Learning what a bacterial helical domain asks of an antibody, one variant at a time

The target is a DUF2384 domain-containing protein from Bacteria, and the sequence shown may be one domain of it: MFYANWTEEIIPALGNKTPRQALMTEKGRRAVIELLKTYEHDETRRVRDQGGEPSDFGFLWERLGLVRE

The site is mostly helical and strongly charged. Acidic E34, D42, E43 and D49 lie among basic K37, R45, R46 and R48, while Y3, W6 and F57 offer aromatic surface. Every structure and every outcome below is computed, none is measured, and whether any design really binds is unknown.

The binder is an antibody Fv. Its residues carry the prefix H: (heavy chain) or L: (light chain); residues without a prefix belong to the target. Numbers run sequentially along each chain. Each variant is compared with the reference, meaning the best design so far.

The first reference has this heavy and light chain: VH: EVQLLESGGGLVQPGGSLRLSCAASGFTFSLYYMAWVRQAPGKGLEWVSRINNKGNVIHYADSVKGRFTISRDNSKNTLYLQMNSLRAEDTAVYYCAGNSKYITIFGKNIPVYAYDHWGQGTLVTVSS VL: DIQMTQSPSSLSASVGDRVTITCRASQSILLELAWYQQKPGKAPKLLIYKASSLQTGVPSRFSGSGSGTEFSLTISGLQPDDFATYYCQQSYGDPLTFGQGTKVEIK

Computed backbone of the complex, before any changes:
């Protein structure tokens, strides 16, 4: 399992907060959602440009209690 | 000391053709996603085309589709732009641009599609 | 195609000022935005990628923010070297597109 403890890591794009810390405000929640969507978009483009099997980020949404809306 | 050096620009009549080259050095060219970006005199930047590191995924701006062909030769560290059926509105400085930026997500390197290396540009003038 | 609209088209400011340039996308582009600086007669230089990540070697007085459809580039403590035209670029989808540019002039 290569997955780091992302939900518990300090993320610069979240104002140097962990995803769980960012979720404590509505602004932070929106930032986490945008970041997860960005990762999924990036993965789709990587597969288009490089081939291979796409990674599934669904477990991050589940761990954080988020929906893609 | 990454270097991108464009060549092949010049004066050409409408309907003519030119082939631009971009010689790359100081980095592993075959890992870079490459693009051509142009700028008409006194105007803003316009993306023209991009090509992935292997040369097998290519995209064009609508304004050049069917007339321009991007290609690369990784054994020669060179990017090309073949420009056919040139029009006055193609007059611009043409920049060779490279993307070396990746974000690593779960052990995978994902291109950023932002251009951190640029050549000096080569001027293409399409005029009677 | 995703249209990128910058504002203002030009601005004048003094050394030491804080200036902000905005960029709006015609649809959500998530965090897929870059900022470039271009001086006359020179190629563009990457400043910011992924909306807020500072490119190596770029002074920390440059910062980027925003997501979705609204983005900003801020220069805190404007310097004489910052006279240039600034462009945003979306990297969300093809064709990649630039904003029209914002010219920053020092009074």
């Amino acid at each position: 399992m290569f997955y780091a403890n992302w939900t518990e890591e300090i993320i610069p794009a979240l104002g140097n907060k962990t995803p769980r810390q960012a979720l404590m405000t509505e602004k932070g929640r929106r930032a986490v959602i945008e970041l997860l969507k960005t990762y999924e978009h990036d993965e789709t483009r990587r597969v288009r440009d490089q081939g291979g099997e796409p990674s599934d980020f669904g477990f991050l949404w589940e761990r954080l209690g988020l929906v893609r809306e | 000391e990454v270097q991108l050096l464009e060549s092949g620009g010049g004066l050409v009549q409408p309907g003519g053709s030119l082939r631009l080259s971009c010689a790359a050095s100081g980095f592993t060219f075959s890992l870079y996603y490459m693009a051509w970006v142009r700028q008409a005199p006194g105007k803003g930047l316009e993306w023209v085309s991009r090509i992935n590191n292997k040369g097998n995924v290519i995209h064009y701006a609508d304004s050049v589709k069917g007339r321009f062909t991007i290609s690369r030769d990784n054994s020669k560290n060179t990017l090309y732009l073949q420009m056919n059926s040139l029009r006055a509105e193609d007059t611009a400085v043409y920049y060779c641009a490279g993307n070396s930026k990746y974000i690593t997500i779960f052990g995978k390197n994902i291109p950023v599609y932002a251009y951190d290396h640029w050549g000096q540009g080569t001027l293409v003038t399409v005029s009677s | 195609d995703i249209q990128m609209t910058q504002s203002p088209s030009s601005l004048s400011a003094s050394v030491g000022d804080r200036v902000t340039i905005t960029c709006r996308a015609s649809q959500s582009i998530l965090l897929e935005l870059a900022w470039y600086q271009q001086k006359p007669g020179k190629a563009p230089k990457l400043l910011i990628y992924k909306a807020s990540s500072l490119q190596t070697g770029v002074p920390s007085r440059f910062s980027g923010s925003g997501s979705g459809t609204e983005f900003s580039l801020t220069i805190s403590g404007l310097q004489p070297d910052d006279f240039a035209t600034y462009y945003c670029q979306q990297s969300y989808g093809d064709p990649l597109t630039f904003g029209q540019g914002t010219k920053v002039e020092i009074k």

Problem: A variant combines H:V57->H in CDR-H2 with L:E32->R in CDR-L1. V57 packs against D49. E32 rests on H41, with its negative charge near that of D42. Does swapping these side chains help?

Solution: Predicted affinity is lower, and the reference stays. The model gives no trustworthy pose, so the new contacts are unknown. Charge alone would seem to favor arginine near D42, so the result remains unexplained.

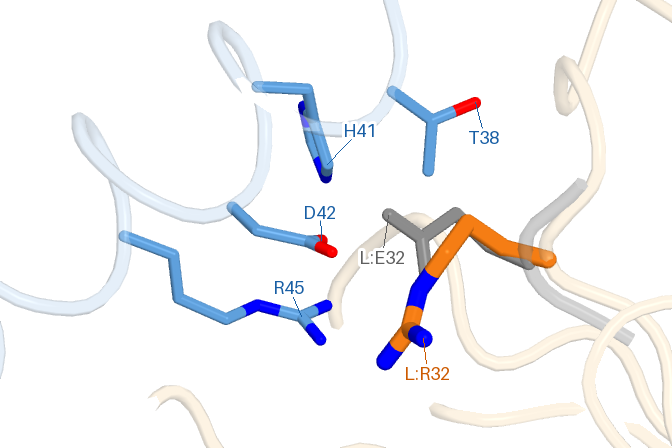
Close-up of L:E32->R near target residues T38, H41, D42 and R45, with the old side chain gray, the new one orange and the target blue. The close-ups each come from a single predicted structure, whose polar contacts are dashed; only those that persist from model to model count as bonds in the text.

Problem: Three substitutions arrive together: H:V57->I, H:Y113->M in CDR-H3 and L:K50->R in CDR-L2. V57 packs on D49, Y113 packs on R45 and hydrogen-bonds to D49, and K50 forms a salt bridge with D42. Are these fairly conservative swaps tolerated?

Solution: No; predicted binding is greatly reduced, and nothing is carried forward. Again the pose is too uncertain to read. Arginine keeps the positive charge of lysine, so charge loss at L:50 cannot be the explanation, and the three effects cannot be separated.

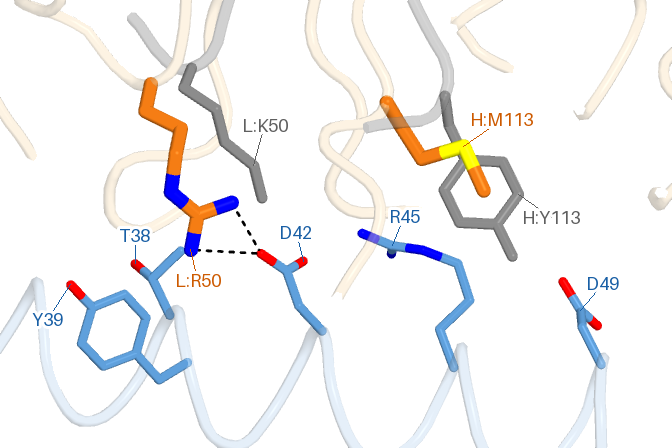
Close-up of L:K50->R and H:Y113->M near target residues T38, Y39, D42, R45 and D49.

Problem: Now CDR-L1 takes L:S28->L and L:L30->P. S28 only grazes E34, whereas L30 packs on K37, T38 and H41. What does the loop make of a new leucine and a proline?

Solution: Predicted affinity is much lower, so the reference is kept. No reliable pose emerges. Proline is rigid and may disturb the loop, but the leucine at 28 could share the blame.

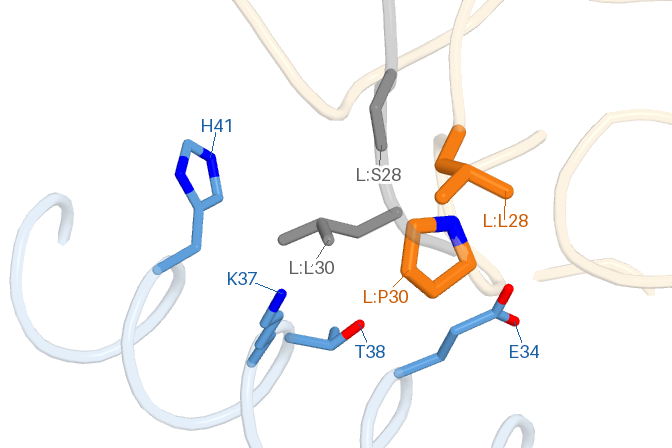
Close-up of L:S28->L and L:L30->P near target residues E34, K37, T38 and H41.

Problem: The next variant carries H:R50->L in CDR-H2, H:I105->Y in CDR-H3 and L:Y92->D in CDR-L3. R50 forms a salt bridge with D49 but also sits near R45. I105 packs on Y39 and F57. Y92 packs on H41, and its backbone hydrogen-bonds to H41 and R45. Do the changes pay off together?

Solution: Predicted binding is reduced, and the reference is unchanged. Y105 gains packing on Y39, D42 and E43 plus hydrogen bonds to D42 and E43, and D92 hydrogen-bonds to H41. L50, however, touches nothing steadily. Losing the aromatic packing of Y92 is one plausible cost among several.

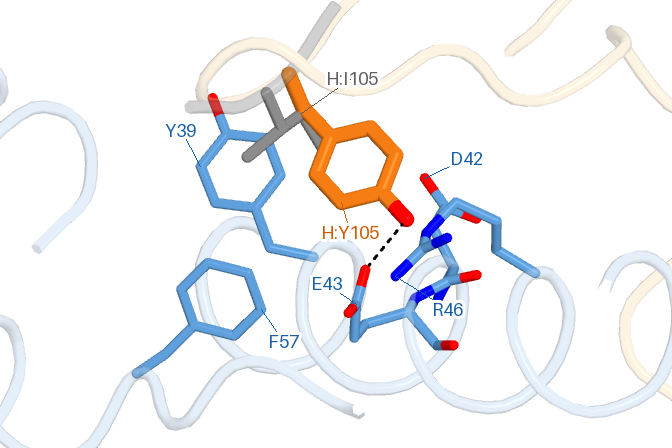
Close-up of H:I105->Y near target residues Y39, D42, E43, R46 and F57.

Problem: Here a single substitution stands alone: L:S91->D in CDR-L3. The backbone of S91 hydrogen-bonds to R45, but its small side chain makes no listed contact. What does an acid do here?

Solution: Predicted affinity is higher, and D91 joins the reference. The backbone hydrogen bond remains, and the side chain adds a salt bridge with R45. Opposite charges meeting is the likely reason, and with no other edit present, the gain belongs to this one.

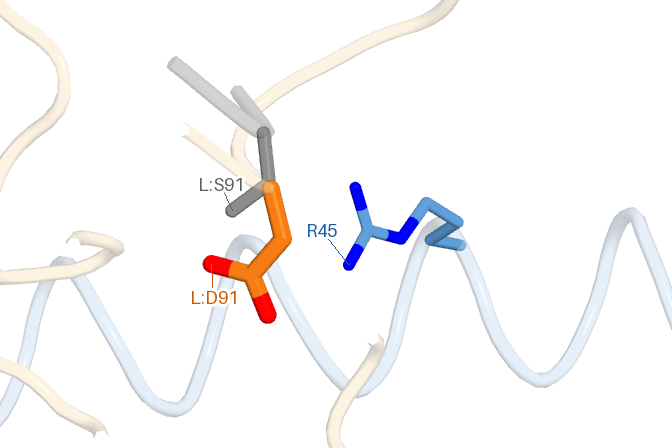
Close-up of L:S91->D near target residue R45.

Problem: CDR-H3 receives H:T104->D and H:P111->Y. T104 has no steady contact with the target, and P111 hardly reaches Q50. Can two quiet positions be put to work?

Solution: Predicted binding is improved, and both substitutions are carried forward. Y111 now packs on Q50, while D104 lies near the like-charged E43. The larger aromatic surface at 111 probably helps, though the pair is not separated.

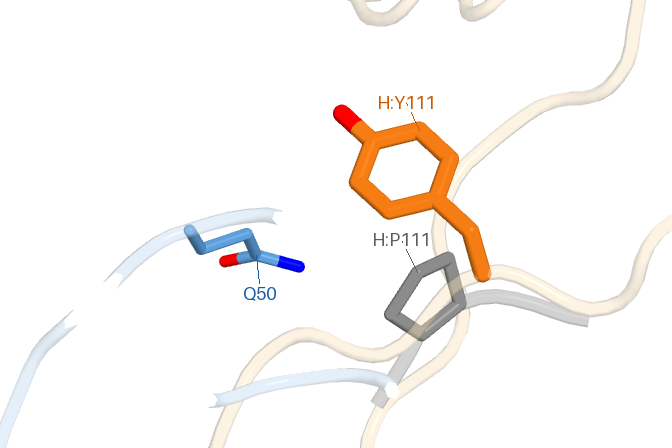
Close-up of H:P111->Y near target residue Q50.

Problem: Consider H:Y113->W with L:L30->I. Y113 packs on R45 and hydrogen-bonds to D49; L30 packs on K37, T38 and H41. Does reshaping these two greasy contacts matter?

Solution: Predicted affinity is about the same, so neither is adopted. W113 still packs on R45 but loses the hydrogen bond to D49, and I30 keeps all three of its partners. Similar size and greasiness likely explain the small effect.

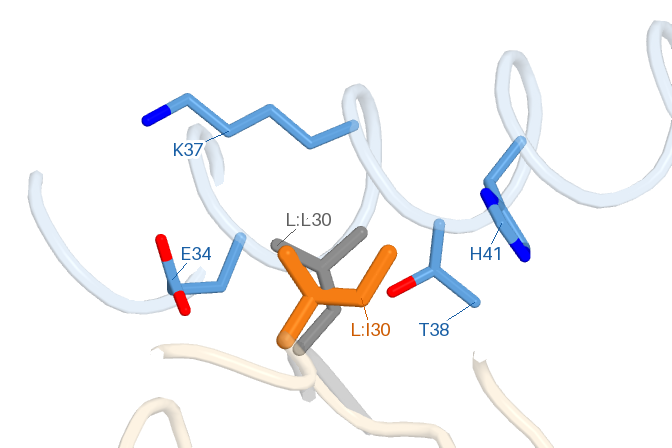
Close-up of L:L30->I near target residues E34, K37, T38 and H41.

Problem: L:L30->I returns, this time with L:P95->L and L:L96->Y in CDR-L3. L30 makes the same three contacts as before, while P95 and L96 have none that are steady. What does this light-chain trio do?

Solution: It raises predicted affinity, and all three substitutions enter the reference. I30 holds its contacts, L95 still touches nothing, and Y96 hydrogen-bonds to R45. That new polar contact may contribute, but no variant isolates it. Elsewhere, H:R50 loses its salt bridge with D49.

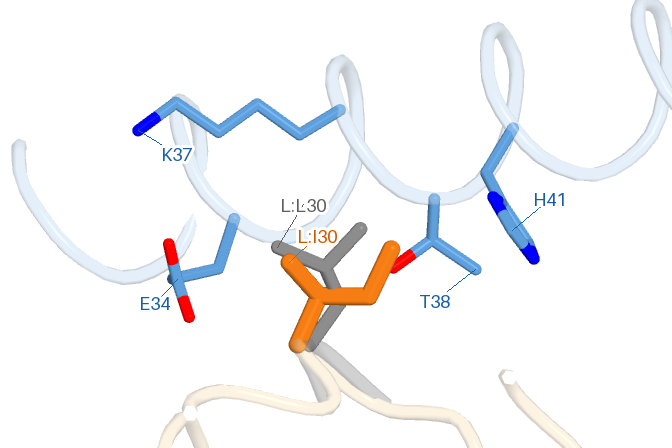
Close-up of L:L30->I near target residues E34, K37, T38 and H41, from the variant that also carries L:P95->L and L:L96->Y.

Problem: Two substitutions fall deeper in CDR-H3: H:V112->I and H:Y115->F. Neither old residue steadily contacts the target. Can such positions still shift the outcome?

Solution: Predicted binding is essentially unchanged, and the reference stays. The new residues make no steady contact either, which fits a small effect. The modelled contacts of L:D91 and L:Y96 with R45 do shift away, without a clear change in ranking.

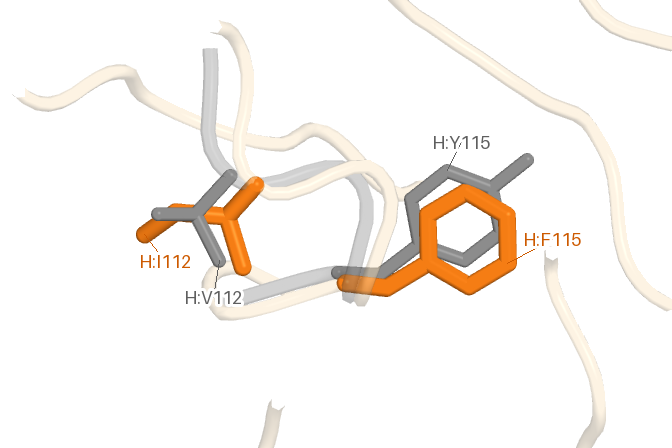
Close-up of H:V112->I and H:Y115->F, with no target residue close enough to be drawn.

Problem: This variant joins H:F106->L, H:Y113->H and L:L31->P. F106 packs on Y3 and F57, and Y113 on R45. L31 packs on E34, L35 and T38, and its backbone hydrogen-bonds to T38. Which contacts survive?

Solution: Many do, yet predicted affinity is much lower and nothing is kept. L106 and H113 retain their packing partners. P31 loses L35 and the backbone hydrogen bond to T38, and L:D91 loses its salt bridge with R45. The missing backbone bond is a plausible cause, not a proven one.

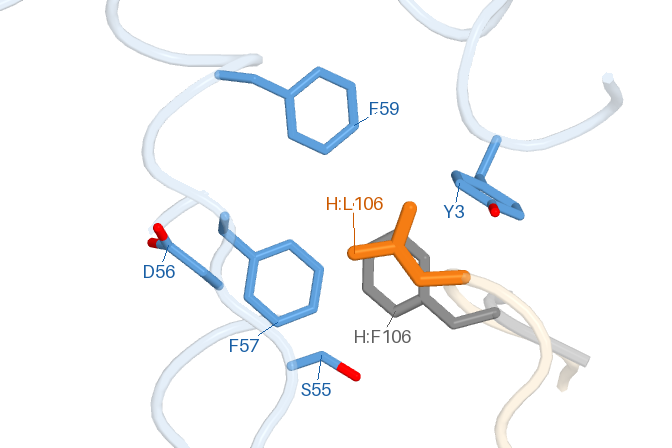
Close-up of H:F106->L near target residues Y3, S55, D56, F57 and F59.

Problem: Both H:R50->S and H:K108->E remove a positive charge. R50 now sits near the like-charged R48. K108 is close to R46, also like-charged, and hydrogen-bonds to S55. Is relieving this crowding worthwhile?

Solution: Predicted binding is reduced, so the reference holds. E108 does gain a salt bridge with R46, but S50 touches nothing steadily, and L:D91 and L:Y96 lose their contacts with R45. One possible cost is that a negative side chain at 108 suits the nearby acid E43 poorly.

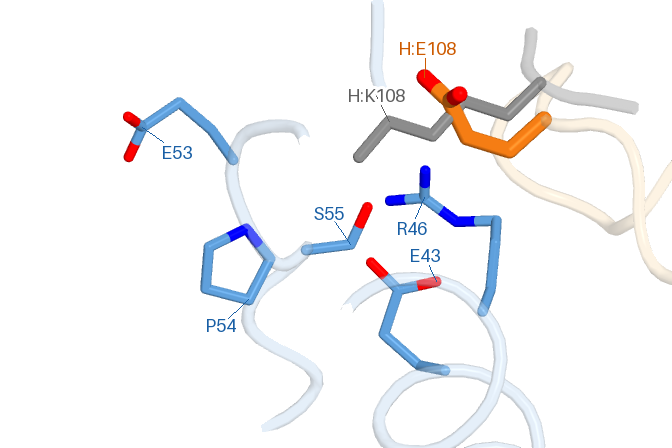
Close-up of H:K108->E near target residues E43, R46, E53, P54 and S55.

Problem: Next come H:K108->I, L:I30->T and L:K50->Y. K108 hydrogen-bonds to S55, I30 packs on K37, T38 and H41, and K50 forms a salt bridge with D42. Can greasy, small polar and aromatic replacements do these jobs?

Solution: Predicted affinity falls sharply, and all three are dropped. I108 packs on S55 and F57, T30 keeps only T38, and Y50 packs on T38 and Y39 while hydrogen-bonding to D42. Losing two positive charges near acidic D42 and E43 probably hurts, though I30 is lost as well.

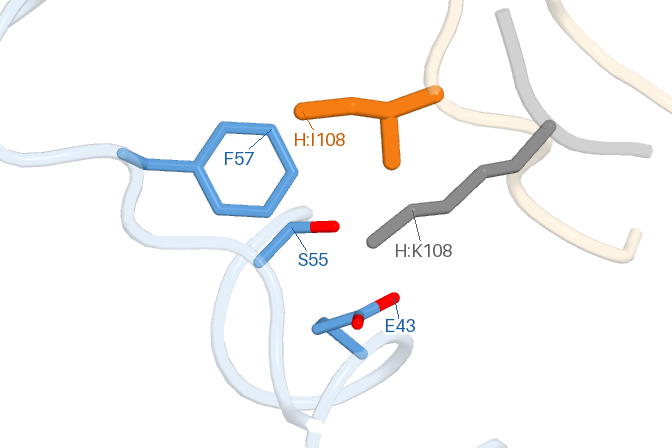
Close-up of H:K108->I near target residues E43, S55 and F57, with the old binder laid onto the new pose.

Problem: Take H:Y33->R in CDR-H1 with L:I30->S. Y33 packs on D49 and hydrogen-bonds to both D49 and Q50; I30 packs on K37, T38 and H41. Does arginine beside an acid make a better partner?

Solution: Not in this combination: predicted binding is greatly reduced, and the reference stays. R33 scarcely meets D49, and S30 swaps its packing for a hydrogen bond to E34. The lost packing at both positions is a likely contributor.

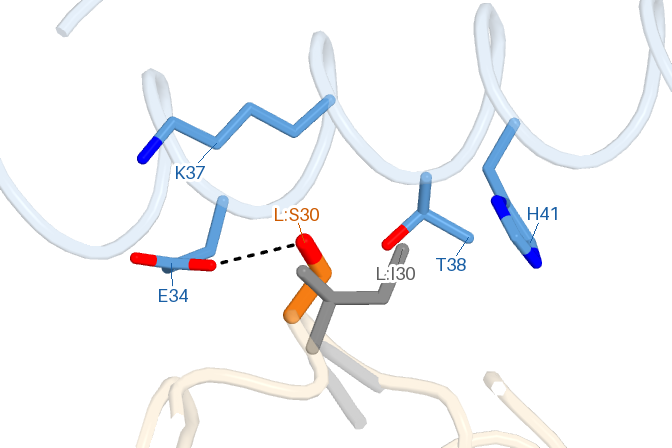
Close-up of L:I30->S near target residues E34, K37, T38 and H41.

Problem: H:Y33->L is paired with L:Y92->H. Y33 holds D49 and Q50 as before, and Y92 packs on H41 while its backbone hydrogen-bonds there. Will a greasy residue and a smaller ring do?

Solution: Predicted affinity is lower, and neither is carried forward. L33 and H92 each make only marginal contact with their old partners. Leucine cannot form tyrosine's side-chain hydrogen bonds, which may be part of the loss, even though H:N52 and H:N53 gain hydrogen bonds to D49.

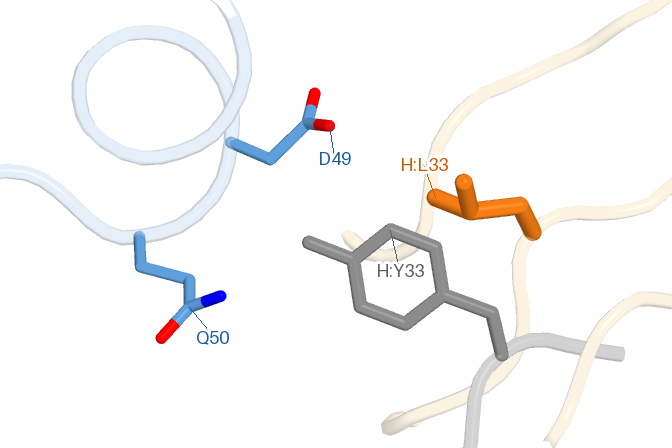
Close-up of H:Y33->L near target residues D49 and Q50.

Problem: H:I105->N comes with L:G93->S. I105 packs on Y39, and G93 has no steady contact. What follows when a greasy contact is given up for a polar side chain?

Solution: Predicted binding is improved, and both substitutions are adopted. Neither N105 nor S93 steadily touches the target, so their own contacts do not explain the gain. Nearby, H:D104 now packs on and hydrogen-bonds to Y3, and H:F106 packs on E9.

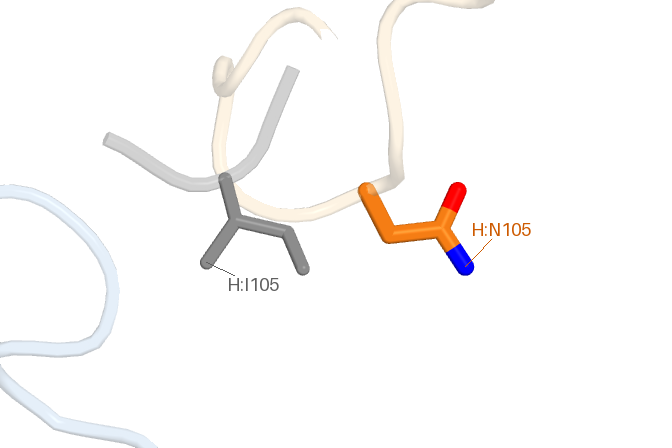
Close-up of H:I105->N, with the old binder laid onto the new pose and no target residue close enough to be drawn.

Problem: H:Y33->H meets L:D91->E. Y33 has its packing on D49 and hydrogen bonds to D49 and Q50. D91 has its salt bridge and backbone hydrogen bond with R45. Are these close relatives good enough?

Solution: Predicted affinity is lower, and the reference is unchanged. H33 packs on D49 without the hydrogen bonds; E91 keeps the backbone bond but not the salt bridge. The longer acid may fit R45 less well, though the two effects are mixed.

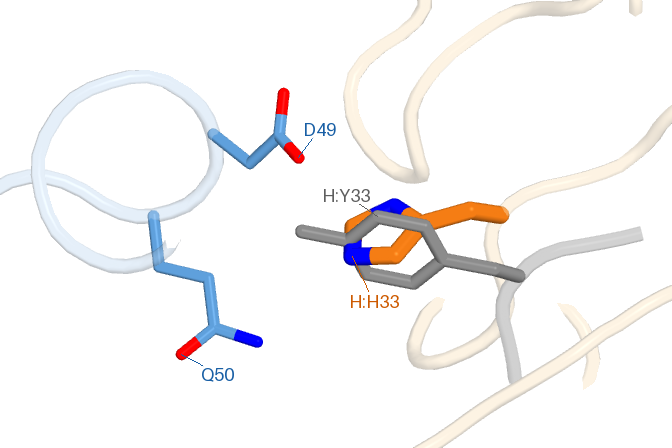
Close-up of H:Y33->H near target residues D49 and Q50.

Problem: Two side chains grow longer: H:N52->Q in CDR-H2 and H:D104->E in CDR-H3. N52 just brushes D49 and Q50, while D104 packs on and hydrogen-bonds to Y3. Does extra reach help?

Solution: Predicted binding is reduced, and both are set aside. Q52 gains packing on and a hydrogen bond to D49, but E104 loses Y3, and H:Y33 loses D49. The gain at 52 may simply come at the expense of its neighbors.

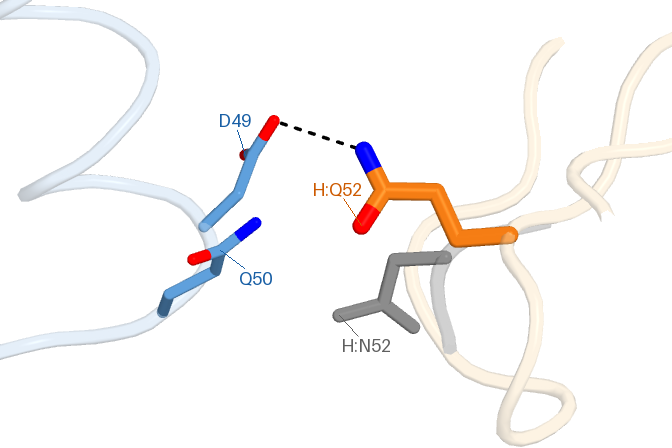
Close-up of H:N52->Q near target residues D49 and Q50.

Problem: Finally, H:Y33->T is combined with H:N53->Y. Y33 packs on D49 and hydrogen-bonds to D49 and Q50; N53 hydrogen-bonds to Q50. Can a tyrosine at 53 stand in for the one at 33?

Solution: Predicted affinity is lower, so the reference stands. Y53 packs on Q50, but T33 makes no steady contact. Threonine is probably too small to replace the tyrosine, and H:D104 also loses Y3.

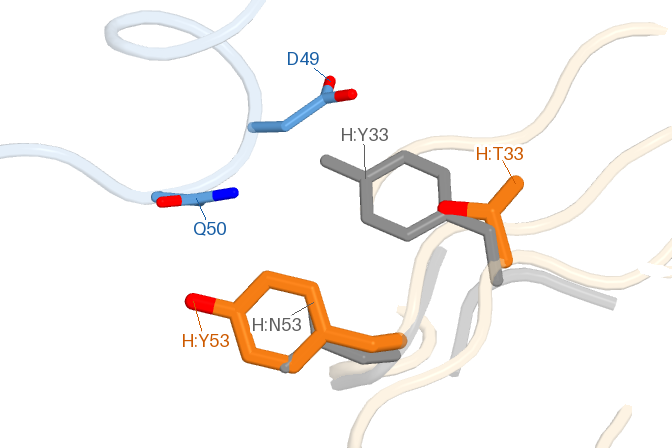
Close-up of H:Y33->T and H:N53->Y near target residues D49 and Q50.

The best design overall is therefore the one that adopts H:N105 and L:S93. Its predicted affinity is far higher than the starting design's, and its modelled interface is confident. Its heavy and light chains read: VH: EVQLLESGGGLVQPGGSLRLSCAASGFTFSLYYMAWVRQAPGKGLEWVSRINNKGNVIHYADSVKGRFTISRDNSKNTLYLQMNSLRAEDTAVYYCAGNSKYIDNFGKNIYVYAYDHWGQGTLVTVSS VL: DIQMTQSPSSLSASVGDRVTITCRASQSIILELAWYQQKPGKAPKLLIYKASSLQTGVPSRFSGSGSGTEFSLTISGLQPDDFATYYCQQDYSDLYTFGQGTKVEIK

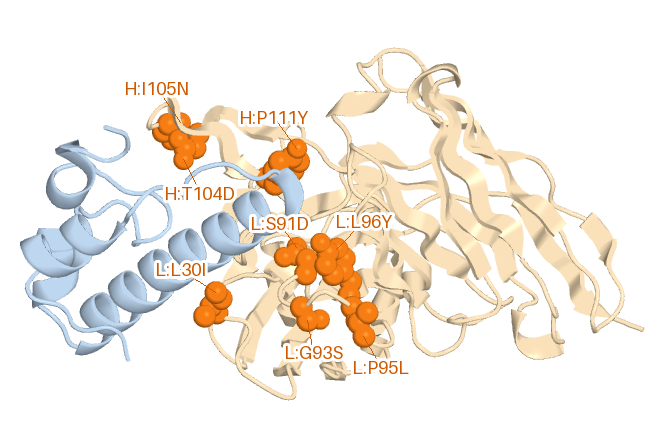
The whole final complex, with the target pale blue, the binder pale orange and the side chains that differ from the start shown as orange spheres.

What does this target want from a binder? The predictions favor charges matched to its charged helices. An acid at L:91 faces R45, and the gain from S91->D is the clearest lesson because it was tested alone. Lysine at L:50 faces D42, and lysine at H:108 faces E43; variants that replace either one fare worse, always alongside other changes.

The predictions also favor tyrosine at H:33, which both packs on D49 and hydrogen-bonds to D49 and Q50. Arginine, leucine, histidine and threonine all appear there in weaker variants, though never alone. Tyrosine at L:92, packing on H41, looks worth keeping for similar reasons.

At L:30, a greasy leucine or isoleucine covers K37, T38 and H41, while proline, threonine and serine occur only in much weaker combinations. L:L31 adds packing and a backbone hydrogen bond to T38, so proline is best avoided there too. In CDR-H3, F106 covers Y3, W6, E9 and I11, aspartate at 104 reaches Y3, and tyrosine at 111 adds aromatic surface. Position 105 can be polar.

The broader caution is that a new contact does not guarantee a better design: several variants gain a salt bridge or hydrogen bond and still rank lower when established contacts are lost.